Nanobody design against an (S)-ureidoglycine aminohydrolase cupin domain

The target was the (S)-ureidoglycine aminohydrolase cupin domain-containing protein from Chromatiaceae, possibly just one domain of it.

Target sequence: MSDLEIRCEHKPSPAKLDVMGVYDWPIWKKEPSTFSWRYDQTETCYVLRGRFRVTPEGGEPQAFGRGDLITFPAGLSCTWEIIEAVEKHYDFA

Starting nanobody, numbered sequentially like the target: QVQLQESGGGLVQPGGSLRLSCAASGSTSSIWLMGWYRQPPGKQREWVATINDEGDIYYADSVKGRFAISRDNAKNTVYLQMNDLKPEDTAVYYCNAIAEGSMSWGQGTQVTVSS

This is the structural model for those sequences.
Amino acid sequence: MSDLEIRCEHKPSPAKLDVMGVYDWPIWKKEPSTFSWRYDQTETCYVLRGRFRVTPEGGEPQAFGRGDLITFPAGLSCTWEIIEAVEKHYDFA
Amino acid sequence: QVQLQESGGGLVQPGGSLRLSCAASGSTSSIWLMGWYRQPPGKQREWVATINDEGDIYYADSVKGRFAISRDNAKNTVYLQMNDLKPEDTAVYYCNAIAEGSMSWGQGTQVTVSS
Repeated sequence: MSDLEIRCEHKPSPAKLDVMGVYDWPIWKKEPSTFSWRYDQTETCYVLRGRFRVTPEGGEPQAFGRGDLITFPAGLSCTWEIIEAVEKHYDFA
Repeated sequence: QVQLQESGGGLVQPGGSLRLSCAASGSTSSIWLMGWYRQPPGKQREWVATINDEGDIYYADSVKGRFAISRDNAKNTVYLQMNDLKPEDTAVYYCNAIAEGSMSWGQGTQVTVSS
């Protein structure tokens, strides 16, 4: 069974972000709100601004913010809580 | 659940133009943004353009100045105007919508730019 844990690297190096091509990914913005989300594909995202929490179904909330490079694995169902308006680059694989 | 239907693909000569359409149906009031991706032969799918519900528009560097994304909110339809087409633009083009709860893909429409 694949690991369904959310992975996060805080403030990865600029060189890593360039190699990954993060700044070529589309932008997503969201105002403070709460919503459910189901990942059919893995999302990798890099947070430019904001603060939010993601709670996996049956799991504990995890908090994220500016400078986080996050991987949400395919198969994850979760609840998002946007605390401060979020802006992030994202890529689905 | 949102369903997406692309149209407008086809065969075109280099330098030509095509206009792709993506009609959304189902729970369309929950759509936060729509966009276009493409998968060239033998390559990974890549992002092309995005338009969100506030009208902000973003493009991949490879298409800036040649492609234009737009939306008709009354019809829940997103368009991709492709000008000055090049052989490297040959790909299956997919419409994508991010809505409350999940993401949806269309079935794709083939664009072929003859060499």

All structures and binding effects described here were computed, and none was measured.

The first candidate, N52D in CDR2, was expected to enhance affinity. N52 had made no steady contact, whereas D52 lay just within reach of the target's K29, and the binder's E54 gained a salt bridge to that lysine. Extra negative charge probably suited a loop facing K29. This candidate became the baseline.

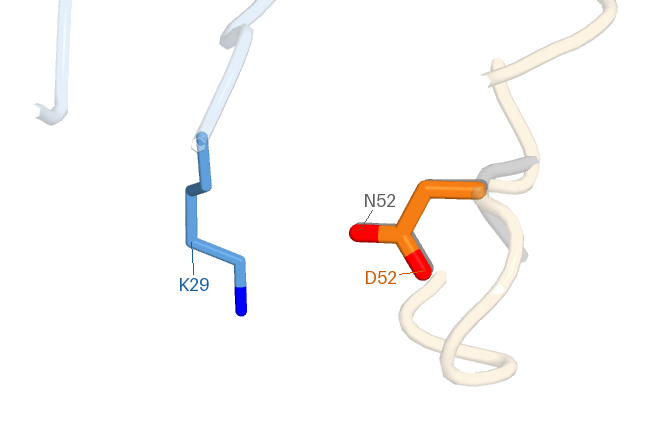
N52D beside the target's K29, with the old side chain in gray, the new one in orange and target residues in blue. Here and below, any dashes link polar atoms that lie close in one sampled model; the text counts only contacts that most of the models share.

Combining D52G, Y58T, G101A and S102D was expected to reduce affinity sharply. The candidate could not be placed reliably on the target. In the baseline, Y58 had rested against the target's I27, and G101 in CDR3 had formed backbone hydrogen bonds with the target's S36 and R38. Disturbing either, or removing the charge near K29, could have contributed. The baseline was kept.

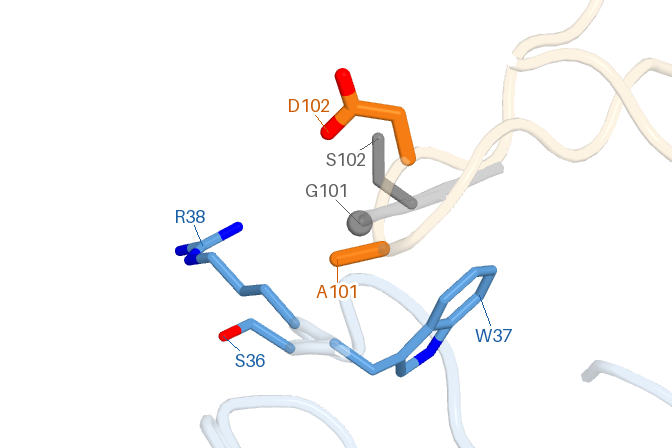
G101A and S102D overlaid on the baseline pose, with the target's S36, W37 and R38.

S102G in CDR3 was expected to leave affinity about the same. Serine and glycine both only grazed the target's W37 and R38, suggesting that the hydroxyl contributed little. The edit was not adopted.

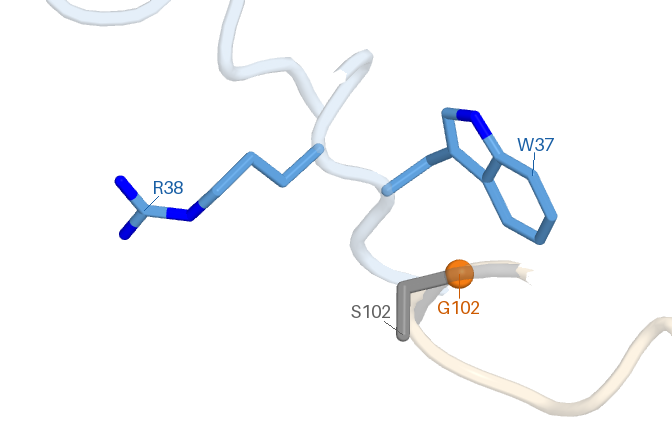
S102G with the target's W37 and R38.

For D52E, a large reduction in affinity was expected. D52 had sat at the edge of the target's K29, but with glutamate no dependable binding pose emerged. Since the charge was unchanged, the longer side chain may have fitted poorly in CDR2. Aspartate stayed.

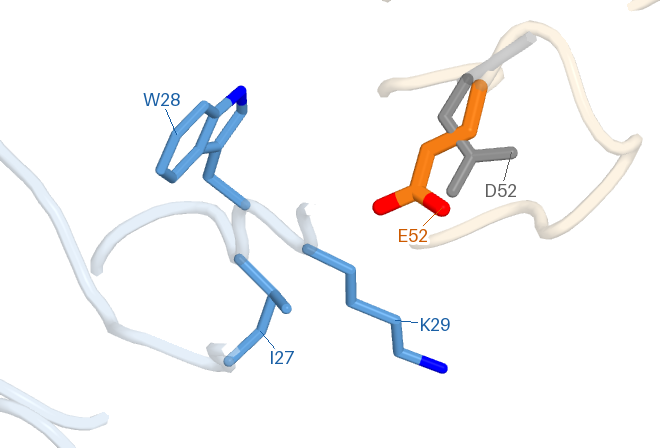
D52E with the target's I27, W28 and K29.

The next candidate, Y58N in CDR2, was expected to reduce affinity. The tyrosine ring had lain against the target's I27, while the smaller, polar asparagine found no lasting partner. The salt bridge from the binder's E54 to K29 also disappeared. In this setting the ring seemed to provide hydrophobic contact and perhaps to steady the loop, and it was retained.

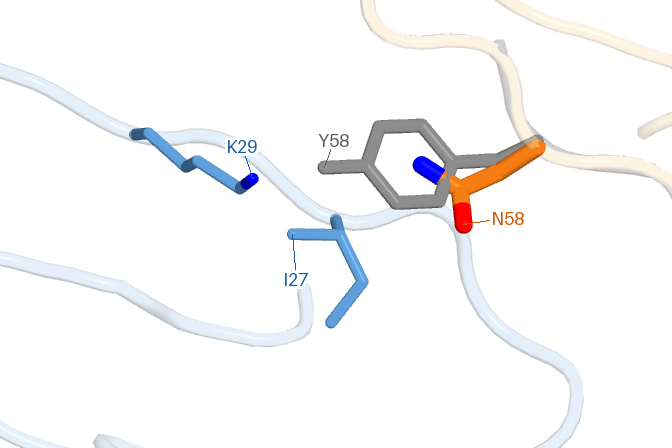
Y58N with the target's I27 and K29.

W32D, E54D, G101S and M103F together were expected to lower affinity. In CDR1, W32 had nestled among the target's W28, K30, F35 and W37, and aspartate traded all that for a salt bridge to K30. D54 lost the bridge to K29, along with an unfavorable approach to the target's E31. S101 kept the backbone bond to R38 but not S36. F103 still touched the target's F92 and bonded to Q41 through its backbone, but lacked methionine's contact with W37.

Elsewhere, the binder's Y58 gained a hydrogen bond to K29, while its W47 and D61 no longer lay near the target's D24. The losses apparently outweighed the gains, though no single edit could be blamed, and the baseline stood.

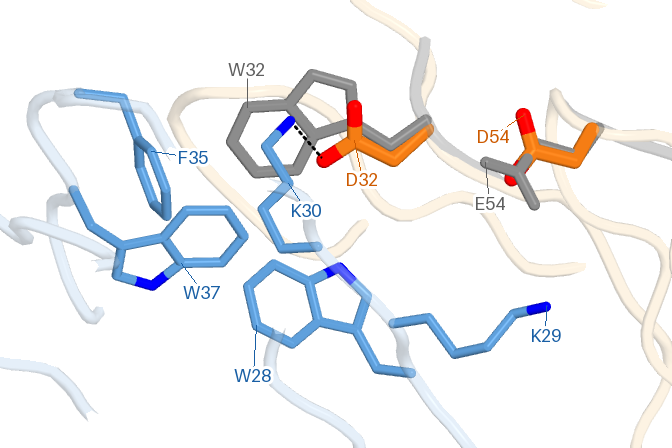
W32D and E54D with the target's W28, K29, K30, F35 and W37.

With W32Y alone, affinity was expected to fall steeply. The packing against the target's W28, K30, F35 and W37 gave way to an uncertain pose. An aromatic ring was evidently not enough to replace tryptophan, although the contacts did not show why. The edit was dropped.

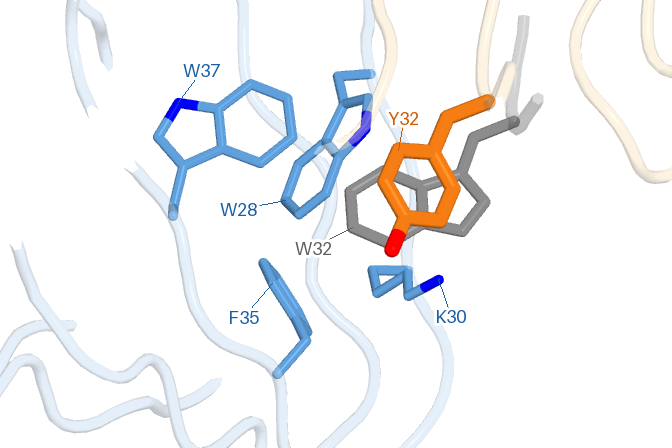
W32Y with the target's W28, K30, F35 and W37.

G101V was expected to reduce affinity. As with serine, the backbone bond to the target's R38 survived and the one to S36 did not. The binder's E100 also came away from the target's F35. Glycine, having no side chain, probably let CDR3 lie close along this target strand, so it remained.

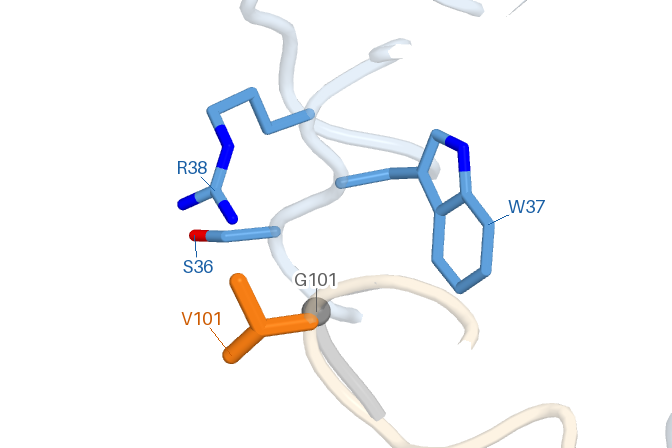
G101V with the target's S36, W37 and R38.

A candidate with I98V, G101S, S102D and M103E, all in CDR3, was expected to reduce affinity greatly. It had no well-defined pose. Previously, I98 had contacted the target's W37 and Y90, and M103 its W37, Q41 and F92. Trimming a hydrophobic residue, replacing the glycine and adding acids beside this largely aromatic surface were all plausible costs. None of the edits was kept.

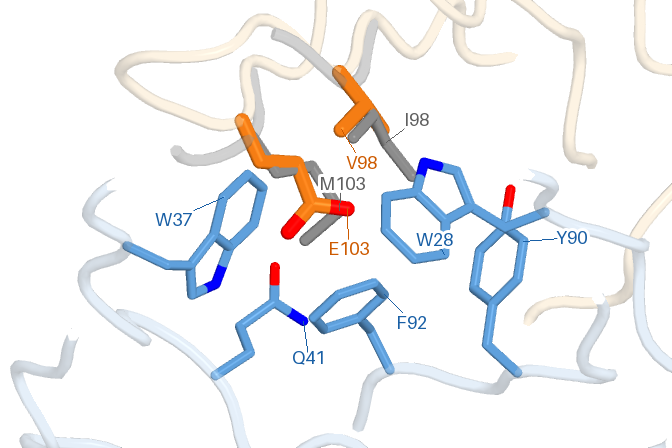
I98V and M103E overlaid on the baseline pose, with the target's W28, W37, Q41, Y90 and F92.

The set D56K, I98H, S102W and M103I was expected to cause a large loss of affinity. Again the binder's placement was unreliable. D56 in CDR2 had formed a salt bridge with the target's K29, which a lysine would tend to repel. The other edits changed the shape and polarity of CDR3 near the target's W37, so the cause remained open. The baseline was unchanged.

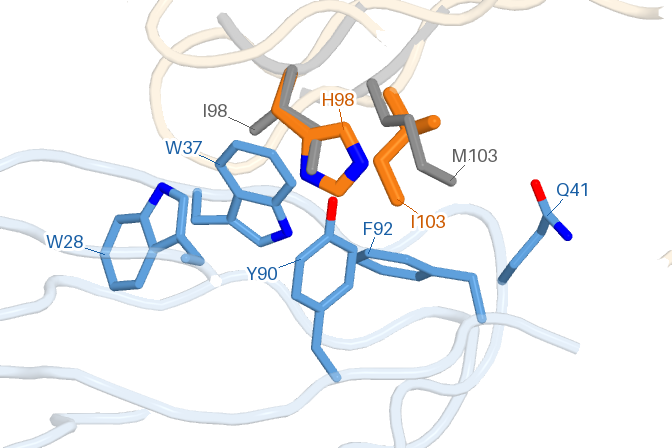
I98H and M103I overlaid on the baseline pose, with the target's W28, W37, Q41, Y90 and F92.

L33Q in CDR1 was expected to enhance affinity. Leucine had simply leaned on the target's W28, whereas glutamine hydrogen-bonded to the backbone of I27 and to Y90. The binder's I98 also picked up contact with W28. The amide appeared to satisfy polar groups among the target's aromatic residues that leucine could not. The candidate became the baseline.

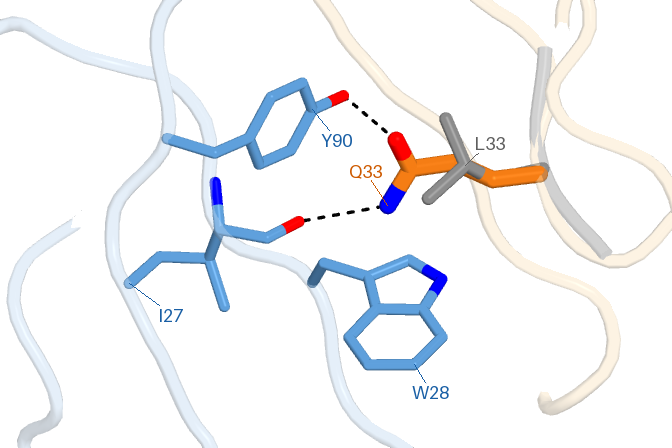
L33Q with the target's I27, W28 and Y90.

Little change in affinity was expected from I98L. Leucine kept the contacts with the target's W37 and Y90 and lost the one with W28, which suggested that either isomer covered the important part of the patch. Isoleucine stayed in the baseline.

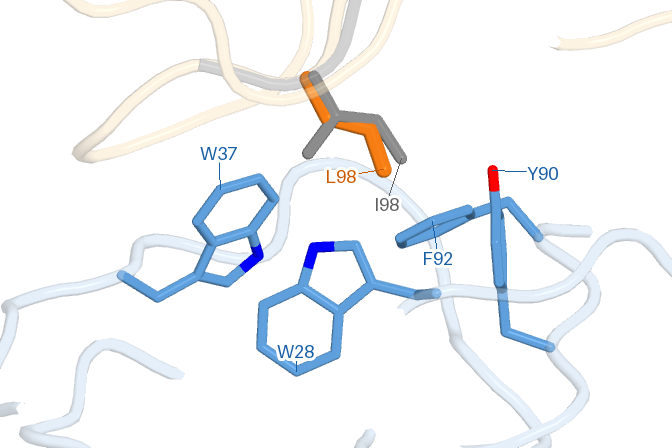
I98L with the target's W28, W37, Y90 and F92.

Together, W32N, Y58N and S102G were expected to enhance affinity. N32 replaced tryptophan's broad packing with hydrogen bonds to the target's W28 and the backbone of K29. N58 only brushed I27, G102 stayed on the fringe of W37 and R38, and the binder's D52 gained a salt bridge to K29.

On an earlier baseline, Y58N had been unfavorable and S102G neutral, which pointed to W32N as a possible source of the gain. However, it was never tested alone, and the neighboring Q33 was now present. All three edits were carried forward.

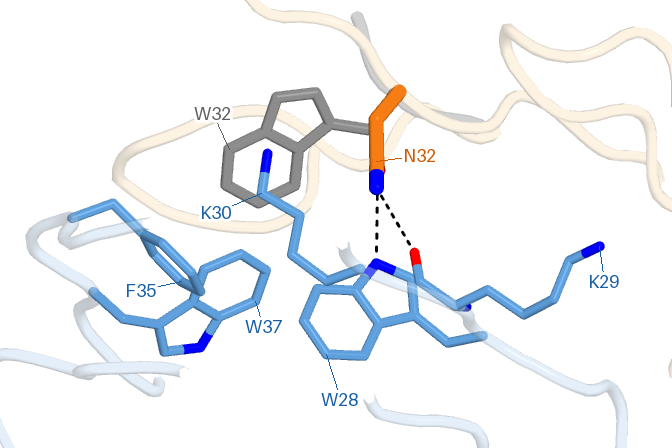
W32N with the target's W28, K29, K30, F35 and W37.

M34V, I57T, I98L and M103Q were jointly expected to enhance affinity. Neither position 34 in CDR1 nor 57 in CDR2 made steady target contact before or after. L98 again held the target's W37 and Y90 while giving up W28. Q103 preserved methionine's contact with F92 and added a hydrogen bond to Q41, and the binder's Q33 now also lay against Y90. Glutamine plausibly suited a spot with both aromatic and polar neighbors, but its contribution was not isolated. This set became the baseline.

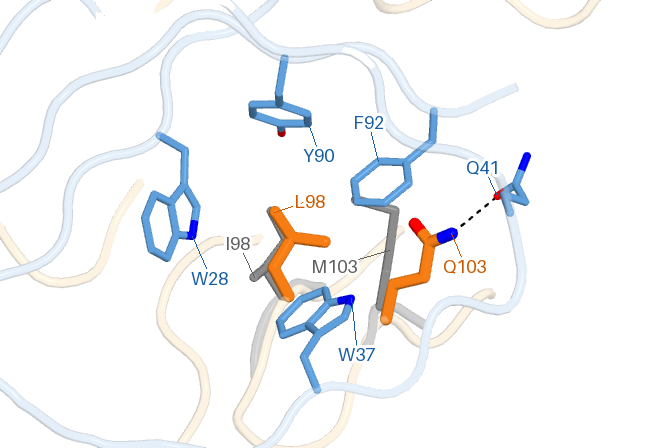
I98L and M103Q with the target's W28, W37, Q41, Y90 and F92.

A reduction in affinity was expected for E100T in CDR3. Glutamate had lain against the target's F35, while threonine made only marginal contact with S36. The shorter, branched side chain probably could not reach across the ring, and E100 was kept.

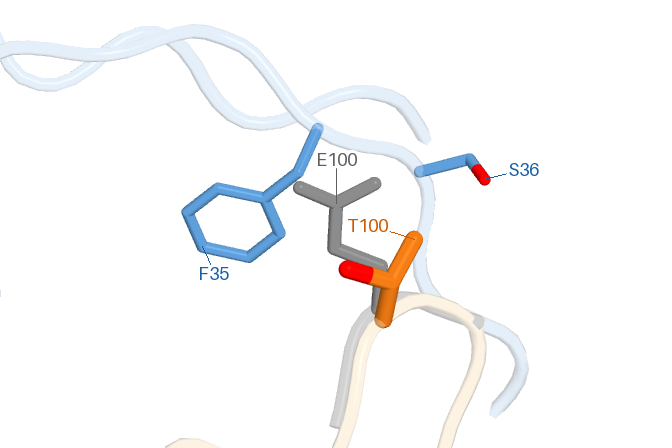
E100T with the target's F35 and S36.

The candidate carrying T50W, E100I and G102Q was expected to reduce affinity markedly. No credible pose was found. T50 in CDR2 had been only lightly in touch with the target's P26 and Y90, yet may have had too little room for tryptophan. The other edits replaced the residue contacting F35 and added bulk near W37 and R38, so the effects could not be separated. The baseline was retained.

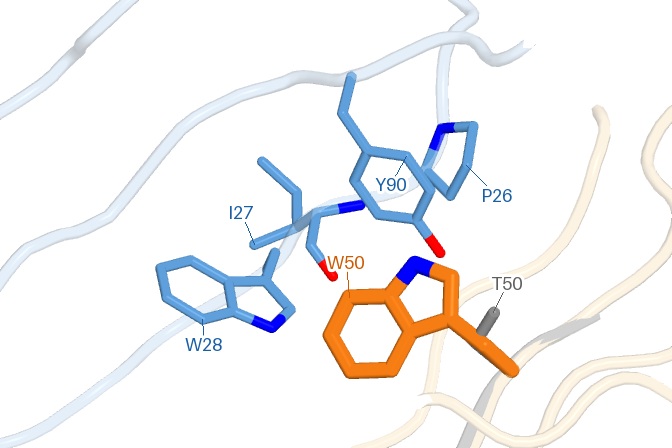
T50W overlaid on the baseline pose, with the target's P26, I27, W28 and Y90.

G102H was expected to reduce affinity substantially. Histidine, like glycine, only skimmed the target's W37 and R38, so the contacts did not explain the drop. A preference for small residues here would fit the near equivalence of serine and glycine. The edit was not taken up.

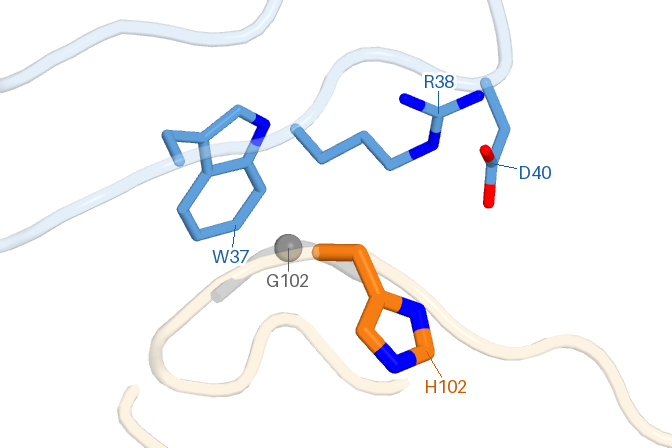
G102H with the target's W37, R38 and D40.

The best design overall carried W32N, L33Q, M34V, N52D, I57T, Y58N, I98L, S102G and M103Q. It had a confidently modelled interface and was expected to have much higher affinity than the starting nanobody.

Final sequence: QVQLQESGGGLVQPGGSLRLSCAASGSTSSINQVGWYRQPPGKQREWVATIDDEGDTNYADSVKGRFAISRDNAKNTVYLQMNDLKPEDTAVYYCNALAEGGQSWGQGTQVTVSS

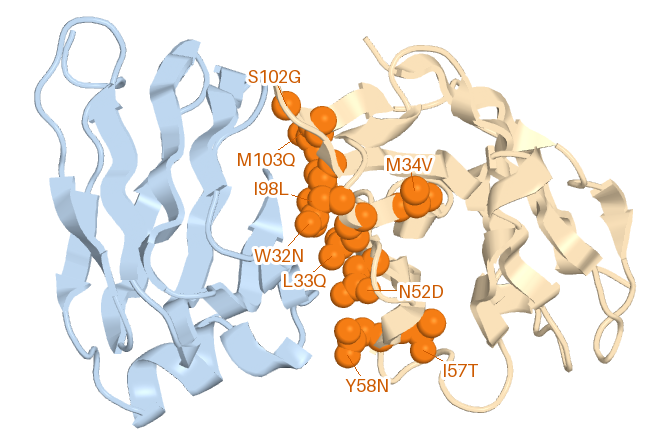
The final complex, with the target in pale blue, the binder in pale orange and side chains that differ from the start as orange spheres.

The predictions favored amides at binder positions 32 and 33, hydrogen-bonding to the target's I27 to K29 stretch and Y90, and an acidic CDR2 with D52, E54 and D56 around the target's K29. In CDR3 they favored isoleucine or leucine at 98 against W37 and Y90, glutamate at 100 against F35, glycine at 101 for backbone pairing with S36 and R38, and glycine or serine at 102. Glutamine at 103, beside Q41 and F92, belonged to a favorable combination. In the binder's framework, W47 covered the target's D24, W25 and P26, and W105 hydrogen-bonded to Q41.

The predictions disfavored tyrosine at 32, glutamate at 52, threonine at 100, valine at 101 and histidine at 102. Replacing Y58 with asparagine was unfavorable alone and was carried only alongside other edits. Candidates that put an acid at 102, lysine at 56 or tryptophan at 50 also fared poorly, though those edits were tested only in combination.